The target is an HTH cro/C1-type domain-containing protein.

Target sequence: MVLLRQLLGDVLRQLRLRQGRTLREVSAAARVSLGYLSEVERGQKEASSELLASICKALGVPLSHVLREVSDALALAELQHEPVMAGAPPEHERITSESIPATPEEITGEFRADMVAA

Starting antibody Fv, with heavy (HC) and light (LC) chains each numbered sequentially: VH: EVQLVESGGGLVKPGGSLRLSCAASGFTFSSHFMHWVRQTPEKRLEWVATILPDGDETYFPDSVKGRFTISRDNAKNSLYLQMNSLRAEDTAVYYCARETVTEDGPGPDVIDVWGQGTTVTVSS VL: DIVMTQTPLSLSVTPGQPASISCKSSQRLVYVQGNSPLNWYLQKPGQSPQLLIYYASNRASGVPDRFSGSGSGTDFTLKISRVEAEDVGVYYCMQDQTAPLTFGGGTKVEIK

Modelled complex:
């Protein structure tokens, strides 16, 4: 099972690394402890809405950008774990009907993040 | 029962090198940030280095950056400080130090355990 | 760099009397959640430093309740309600708001 907080942590880490910044530089800018940001990046802790906003601000990216990256990573992971399904359309096509809610996938990452494997 | 034991200190001439070791026991070493902190003869405490639990990133103050290297071997529960191009101002007692592991939110991720220290003297 | 200034540099205290140590930082020490990364350590004679107080006001495990920390922003205080012989040593404050991690210059506490 793919865990949302692991994907979120990976996205945050990759954004930081692409900027050439250390964990300490970003944690200082976000005004969070070094240990806390490390745990968030490794998927060991959930970031609250307030803390996630501070981390995104420190990275200079909007939360929506982060969530789109997480959505893309999740979609890829779901394809890798899907059983072979003959003729199945991409998941996007099955959900293009207007019955799909606006992706309120909890901008805060409120998707049951405690589904992490221990 | 948490223990940190430093070794490798000694007398060295300016420009020389030393490698300090720290043996850790009584806790899950691979889960903790580790630090080196030194105490000068004037009893001032100075942070020297930090290493992440997996060793992926290391941090140093400008005073030692480029001269000191921190490393760890999680299989041996050991922390190391390689000190090169030593100067008289590097004379100090060097402490290995553990940072706590946080559980939820910003809990106590703070330096909580220090070793006994190992003395480095840089003198002509 | 954040400069940490401790006062007084030394205290000579009659046993059973209170003691108070000030630590002032050159910049505000506050995380987003409101806690302050300001810690206090005691180094007893011949020993390594030991943690007393973390995040300005929380006593570390095993630390007697005669020790208390307070303060916020740039001004922090460590108080000992009744100084005992075992409290002799040098007290240091430390900030972890930003690198480099910096310590105060120390306050030596002695018994008269």
């Amino acid at each position: 099972m793919v865990l949302l907080r692991q994907l979120l942590g990976d996205v945050l880490r990759q954004l930081r690394l692409r900027q050439g910044r250390t964990l300490r530089e970003v944690s200082a800018a976000a005004r969070v402890s070094l240990g806390y940001l490390s745990e968030v990046e490794r998927g060991q802790k959930e970031a609250s809405s307030e803390l996630l906003a501070s981390i995104c601000k420190a990275l200079g990216v909007p939360l929506s950008h982060v969530l789109r990256e997480v959505s893309d990573a999740l979609a890829l992971a779901e394809l890798q774990h899907e059983p072979v399904m003959a003729g199945a359309p991409p998941e996007h096509e099955r959900i293009t009907s207007e019955s799909i809610p606006a992706t309120p996938e909890e901008i805060t990452g409120e998707f049951r993040a405690d589904m992490v494997a221990a | 029962e948490v223990q940190l034991v430093e070794s490798g200190g000694g007398l060295v001439k300016p420009g020389g090198s030393l490698r300090l070791s720290c043996a850790a026991s009584g806790f899950t070493f691979s889960s903790h940030f580790m630090h080196w902190v030194r105490q000068t003869p004037e009893k001032r405490l100075e942070w020297v280095a930090t290493i992440l639990p997996d060793g992926d990133e290391t941090y140093f103050p400008d005073s030692v950056k480029g001269r000191f290297t921190i490393s760890r071997d999680n299989a041996k529960n050991s922390l190391y400080l390689q000190m090169n191009s030593l100067r008289a101002e590097d004379t100090a007692v060097y402490y290995c130090a553990r940072e706590t592991v946080t559980e939820d939110g910003p809990g106590p991720d703070v330096i909580d355990v220090w070793g006994q220290g190992t003395t480095v003297t840089v003198s002509s | 760099d954040i400069v940490m200034t401790q006062t007084p540099l030394s205290l000579s205290v009659t046993p059973g009397q209170p003691a108070s140590i000030s630590c002032k930082s050159s910049q505000r020490l506050v995380y987003v959640q409101g806690n302050s990364p300001l810690n206090w350590y005691l180094q007893k004679p011949g020993q390594s430093p030991q943690l007393l107080i973390y995040y300005a006001s929380n006593r570390a495990s095993g630390v007697p309740d005669r020790f208390s920390g307070s303060g916020s922003g740039t001004d922090f205080t460590l108080k000992i309600s009744r100084v005992e012989a075992e409290d002799v040593g040098v007290y240091y404050c430390m900030q972890d708001q930003t690198a480099p991690l910096t310590f105060g210059g120390g306050t030596k506490v002695e018994i008269k």

All structures and changes in binding described here are computed predictions, unconfirmed by measurement.

## HC position 102

Is HC T102→L deleterious to binding? No, it is predicted to be neutral, so the parent sequence stands. This CDR-H3 residue hydrogen-bonds to target K45 through its backbone, which leucine preserves. Leucine also rests against K45, without evident benefit.

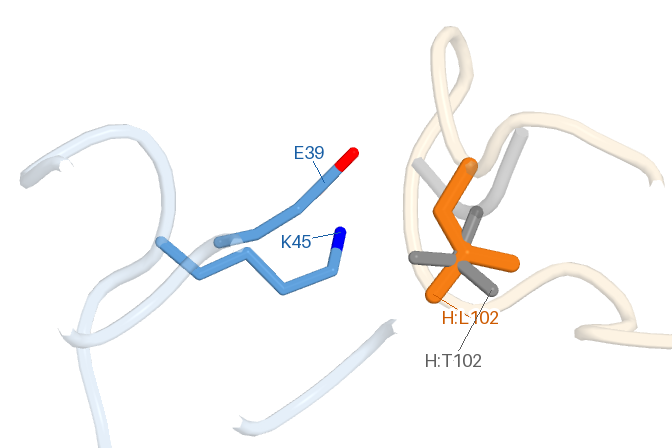
HC T102→L, with the old side chain gray, the new one orange, and target E39 and K45 blue. Only one of the repeated predictions is pictured each time, with dashes for its possible hydrogen bonds; only those that persist from model to model count as bonds in the text.

## LC position 30

Is the LC V30→W candidate expected to keep, gain or lose binding? It is likely to lose a great deal, and is dropped. Valine in CDR-L1 only grazes target R31, yet tryptophan leaves no reliable binding arrangement. Its bulk may crowd the interface or distort the loop.

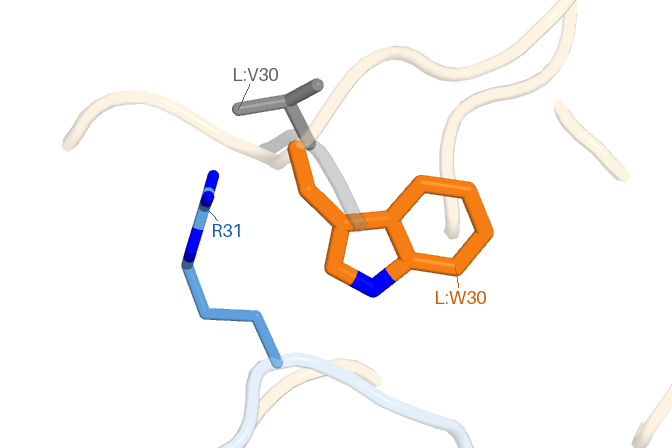
LC V30→W overlaid on the parent's pose, beside target R31.

## LC position 31

Is LC Y31→D worth pursuing? No, it is predicted to bind far worse. Tyrosine lies against target R31, V32 and S33, whereas the aspartate candidate cannot be placed with confidence. A short, charged side chain probably cannot replace the ring's broad surface, even near an arginine.

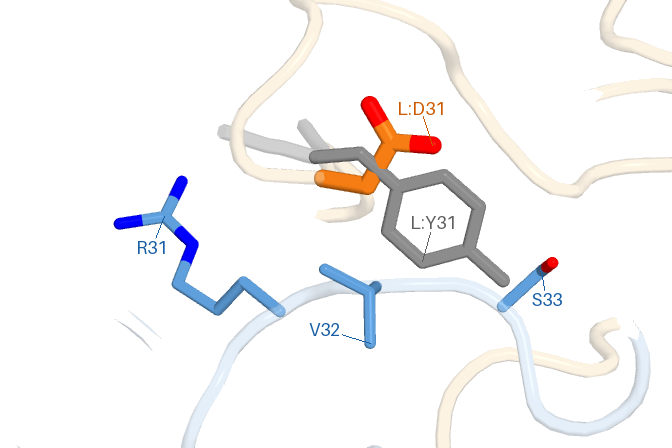
LC Y31→D with target R31, V32 and S33.

## HC position 52

How does HC L52→S alter the interaction? The modelled interaction is diminished, so leucine stays. From CDR-H2, leucine makes a hydrophobic contact with target L23. Serine, small and polar, holds no lasting contact, which likely explains the loss.

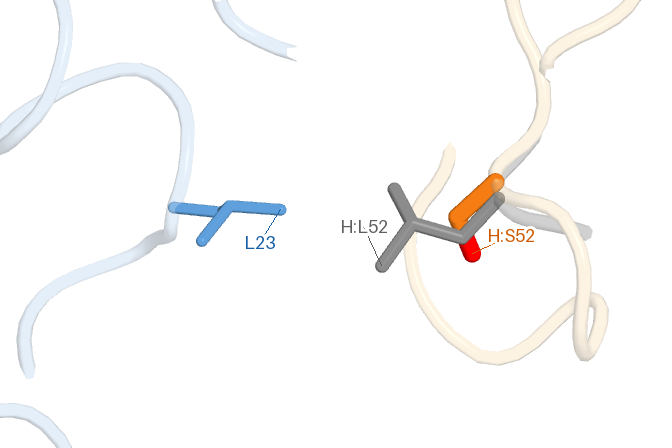
HC L52→S beside target L23.

## HC position 99

How does HC E99→L change affinity? It is predicted to raise it, and this candidate becomes the parent sequence. Glutamate only brushes target G35, and leucine has no persistent contact. Elsewhere, HC F33 now meets target L23, and HC V101 meets target G35 and E39. Removing the charge may help CDR-H3 settle against the target.

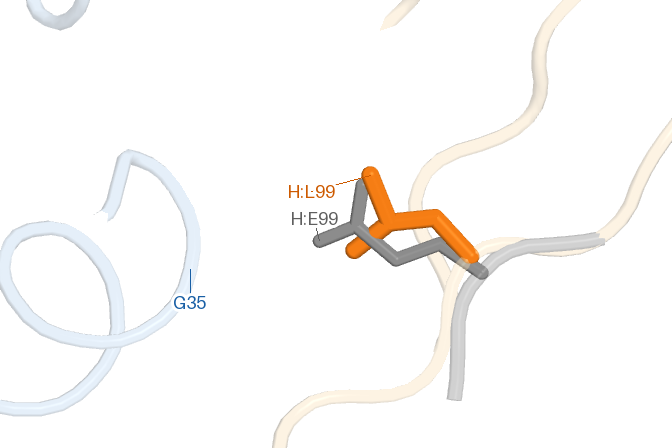
HC E99→L near target G35.

## LC position 32

Does LC V32→G harm binding? Yes, the predicted harm is large, and valine is retained. Valine touches target R31, E50 and L51 and shares a backbone hydrogen bond with R31. Glycine scarcely reaches R31, while LC Y31 loses its contact there and HC P106 loses its hydrogen bonds to target S33. The side chain probably helps seat the whole loop.

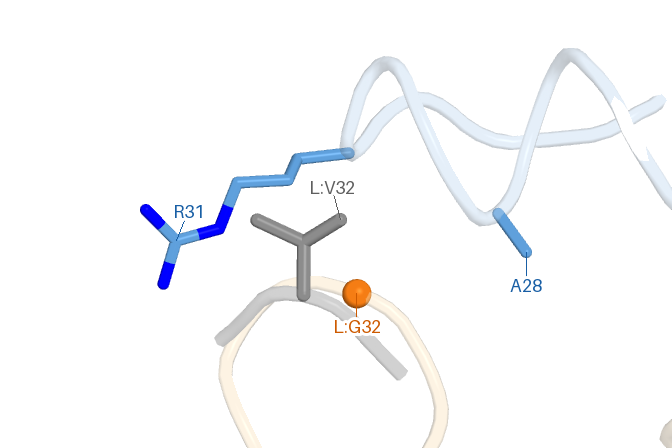
LC V32→G near target A28 and R31, with the parent overlaid on the new pose.

## HC position 57

Should HC E57→L keep, gain or lose binding? It is expected to lose heavily, and is set aside. Glutamate forms a salt bridge with target R16, touches T22 and L23, and hydrogen-bonds to the L23 backbone. Leucine can supply neither polar interaction, a plausible reason why no dependable pose emerges.

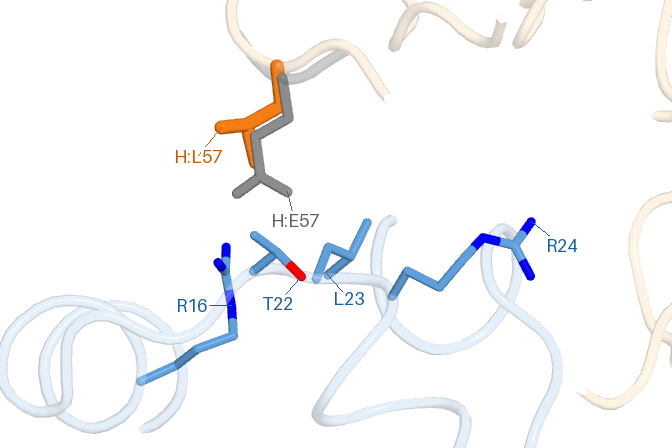
HC E57→L overlaid on the parent's pose, with target R16, T22, L23 and R24.

## HC position 52 again

Does HC L52→W merit pursuing? No, its computed binding is far worse. Leucine's contact with target L23 gives way to an uncertain placement of the antibody. Since serine also fares poorly, this site seems to suit a medium-sized hydrophobic residue.

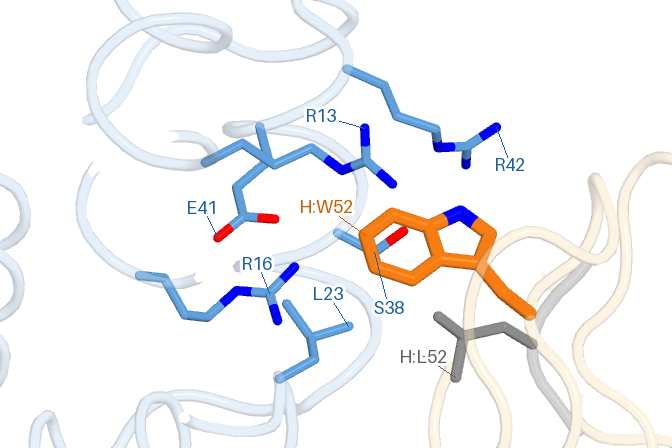
HC L52→W among target R13, R16, L23, S38, E41 and R42.

## HC position 108

What does HC P108→A do to the interaction? It greatly enhances the predicted interaction and joins HC L99 in the parent sequence. Neither proline nor alanine keeps contact with the target. LC V32 gains contact with target S54, while HC P106 loses its contact with target V32 and its hydrogen bonds to S33. These shifts do not explain the gain, though removing proline's backbone constraint may let CDR-H3 adopt a better shape.

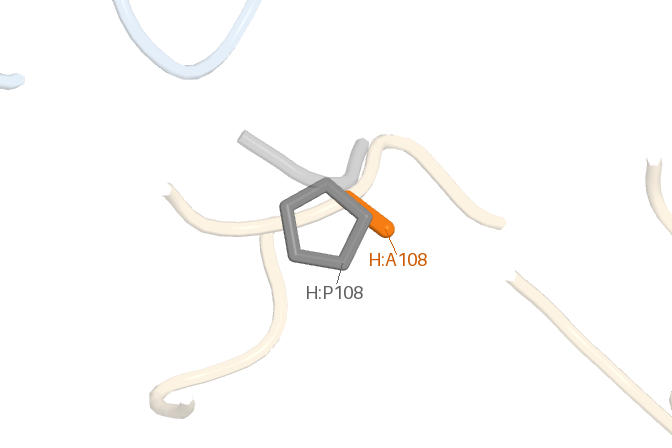
HC P108→A, with the parent overlaid on the new pose and no target residue close enough to draw.

## LC position 32 again

How does LC V32→I affect affinity? Predicted affinity is about unchanged, so valine stays. Isoleucine preserves the backbone hydrogen bond with target R31 and the S54 contact, and adds packing against R31 and L51. LC Q33 also gains a hydrogen bond to target E50. The extra contacts bring no clear advantage.

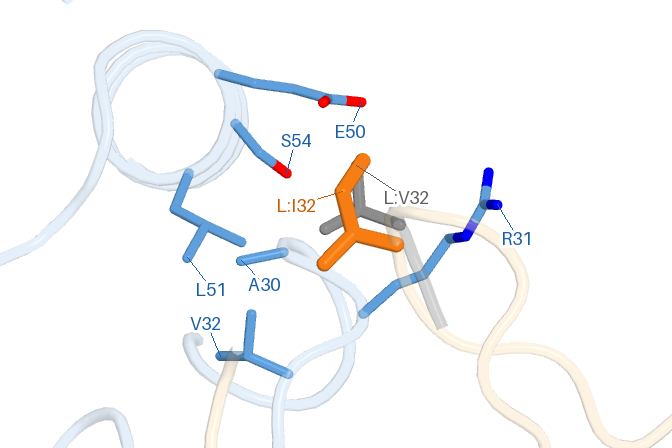
LC V32→I with target R31, E50, L51 and S54.

## HC position 33

Is HC F33→I deleterious? No, it is predicted to be advantageous, and enters the parent sequence. Phenylalanine in CDR-H1 spans target L23, L34, G35 and S38, while isoleucine touches only L34. However, HC P53 now meets target R42, HC V101 meets target Y36, and LC Q33 hydrogen-bonds to target E50. The smaller side chain may let other loops fit more closely.

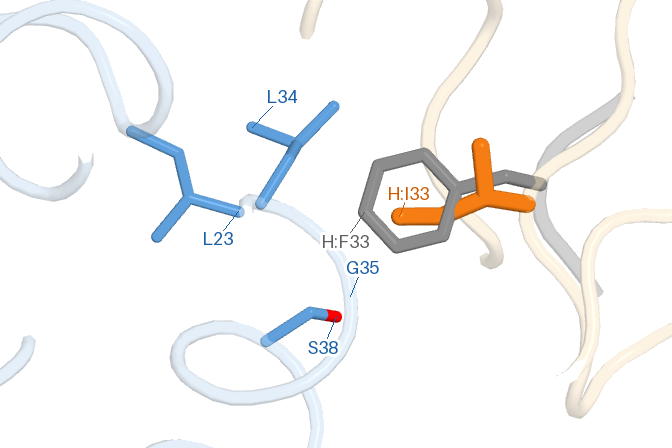
HC F33→I with target L23, L34, G35 and S38.

## HC position 31

Would HC S31→D keep, gain or lose binding? It is expected to keep about the same binding, and is not adopted. Serine has no stable contact, while aspartate hydrogen-bonds to target R42 through its own backbone. The added charge finds no salt bridge.

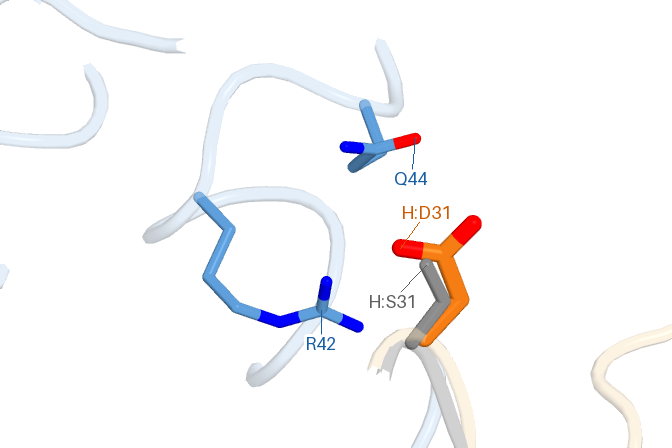
HC S31→D near target R42 and Q44.

## LC position 32 revisited

Is LC V32→L worth taking forward? Not for binding, which is modelled as about the same. Leucine retains the backbone bond with target R31 and the S54 contact, and also reaches E50 and L51. LC Q33 loses its own contact with target L51, so the changes may offset each other.

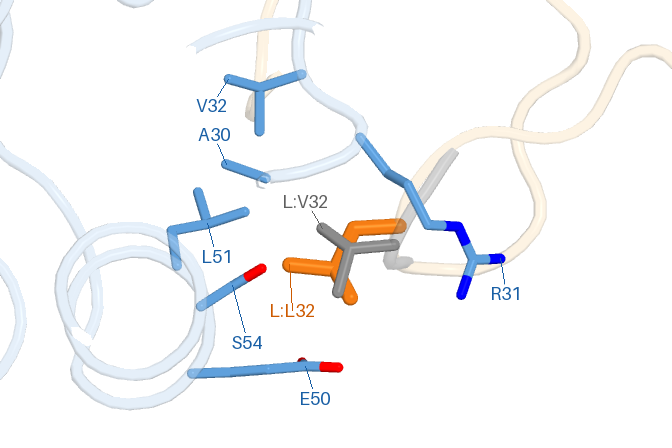
LC V32→L with target R31, E50, L51 and S54.

## HC position 106

How does HC P106→A alter the interaction? It leaves the predicted interaction essentially unaltered, and proline remains. Both residues sit against target Y36 and L51, suggesting that the ring is dispensable. The hydrogen bond from LC Q33 to target E50 disappears at no apparent cost.

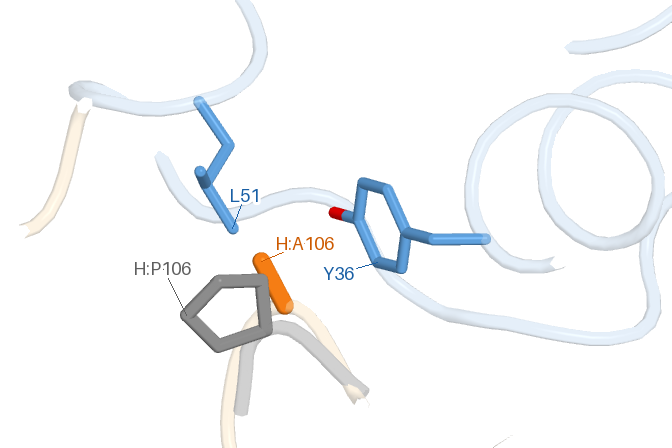
HC P106→A with target Y36 and L51.

## The resulting design

Which candidate is best overall? The one combining HC E99→L, P108→A and F33→I, which is predicted to bind far better than the start.

Its sequence: VH: EVQLVESGGGLVKPGGSLRLSCAASGFTFSSHIMHWVRQTPEKRLEWVATILPDGDETYFPDSVKGRFTISRDNAKNSLYLQMNSLRAEDTAVYYCARLTVTEDGPGADVIDVWGQGTTVTVSS VL: DIVMTQTPLSLSVTPGQPASISCKSSQRLVYVQGNSPLNWYLQKPGQSPQLLIYYASNRASGVPDRFSGSGSGTDFTLKISRVEAEDVGVYYCMQDQTAPLTFGGGTKVEIK

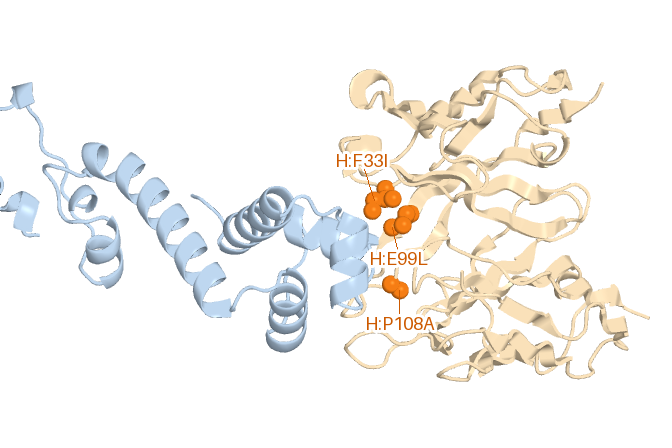
The final complex, with the target pale blue, the binder pale orange and the mutated side chains as orange spheres.

What does this target want from a binder? In CDR-H2, the predictions favor acidic residues facing target arginines: HC E57 pairs with R16, and HC D54 and D56, both untested, pair with R13. Beside target L23 and L34, they favor medium-sized hydrophobic side chains, as in HC L52 and I33.

Along target R31 to S33, they favor aromatic LC Y31 and an aliphatic residue at LC 32, whether valine, isoleucine or leucine. In CDR-H3, HC V101, P106 and D109 make direct contacts, while the preferred HC L99 and A108 appear to help indirectly.

The predictions disfavor tryptophan at LC 30 or HC 52, serine at HC 52, aspartate at LC 31, glycine at LC 32 and leucine in place of HC E57. Added contacts alone do not ensure better predicted binding.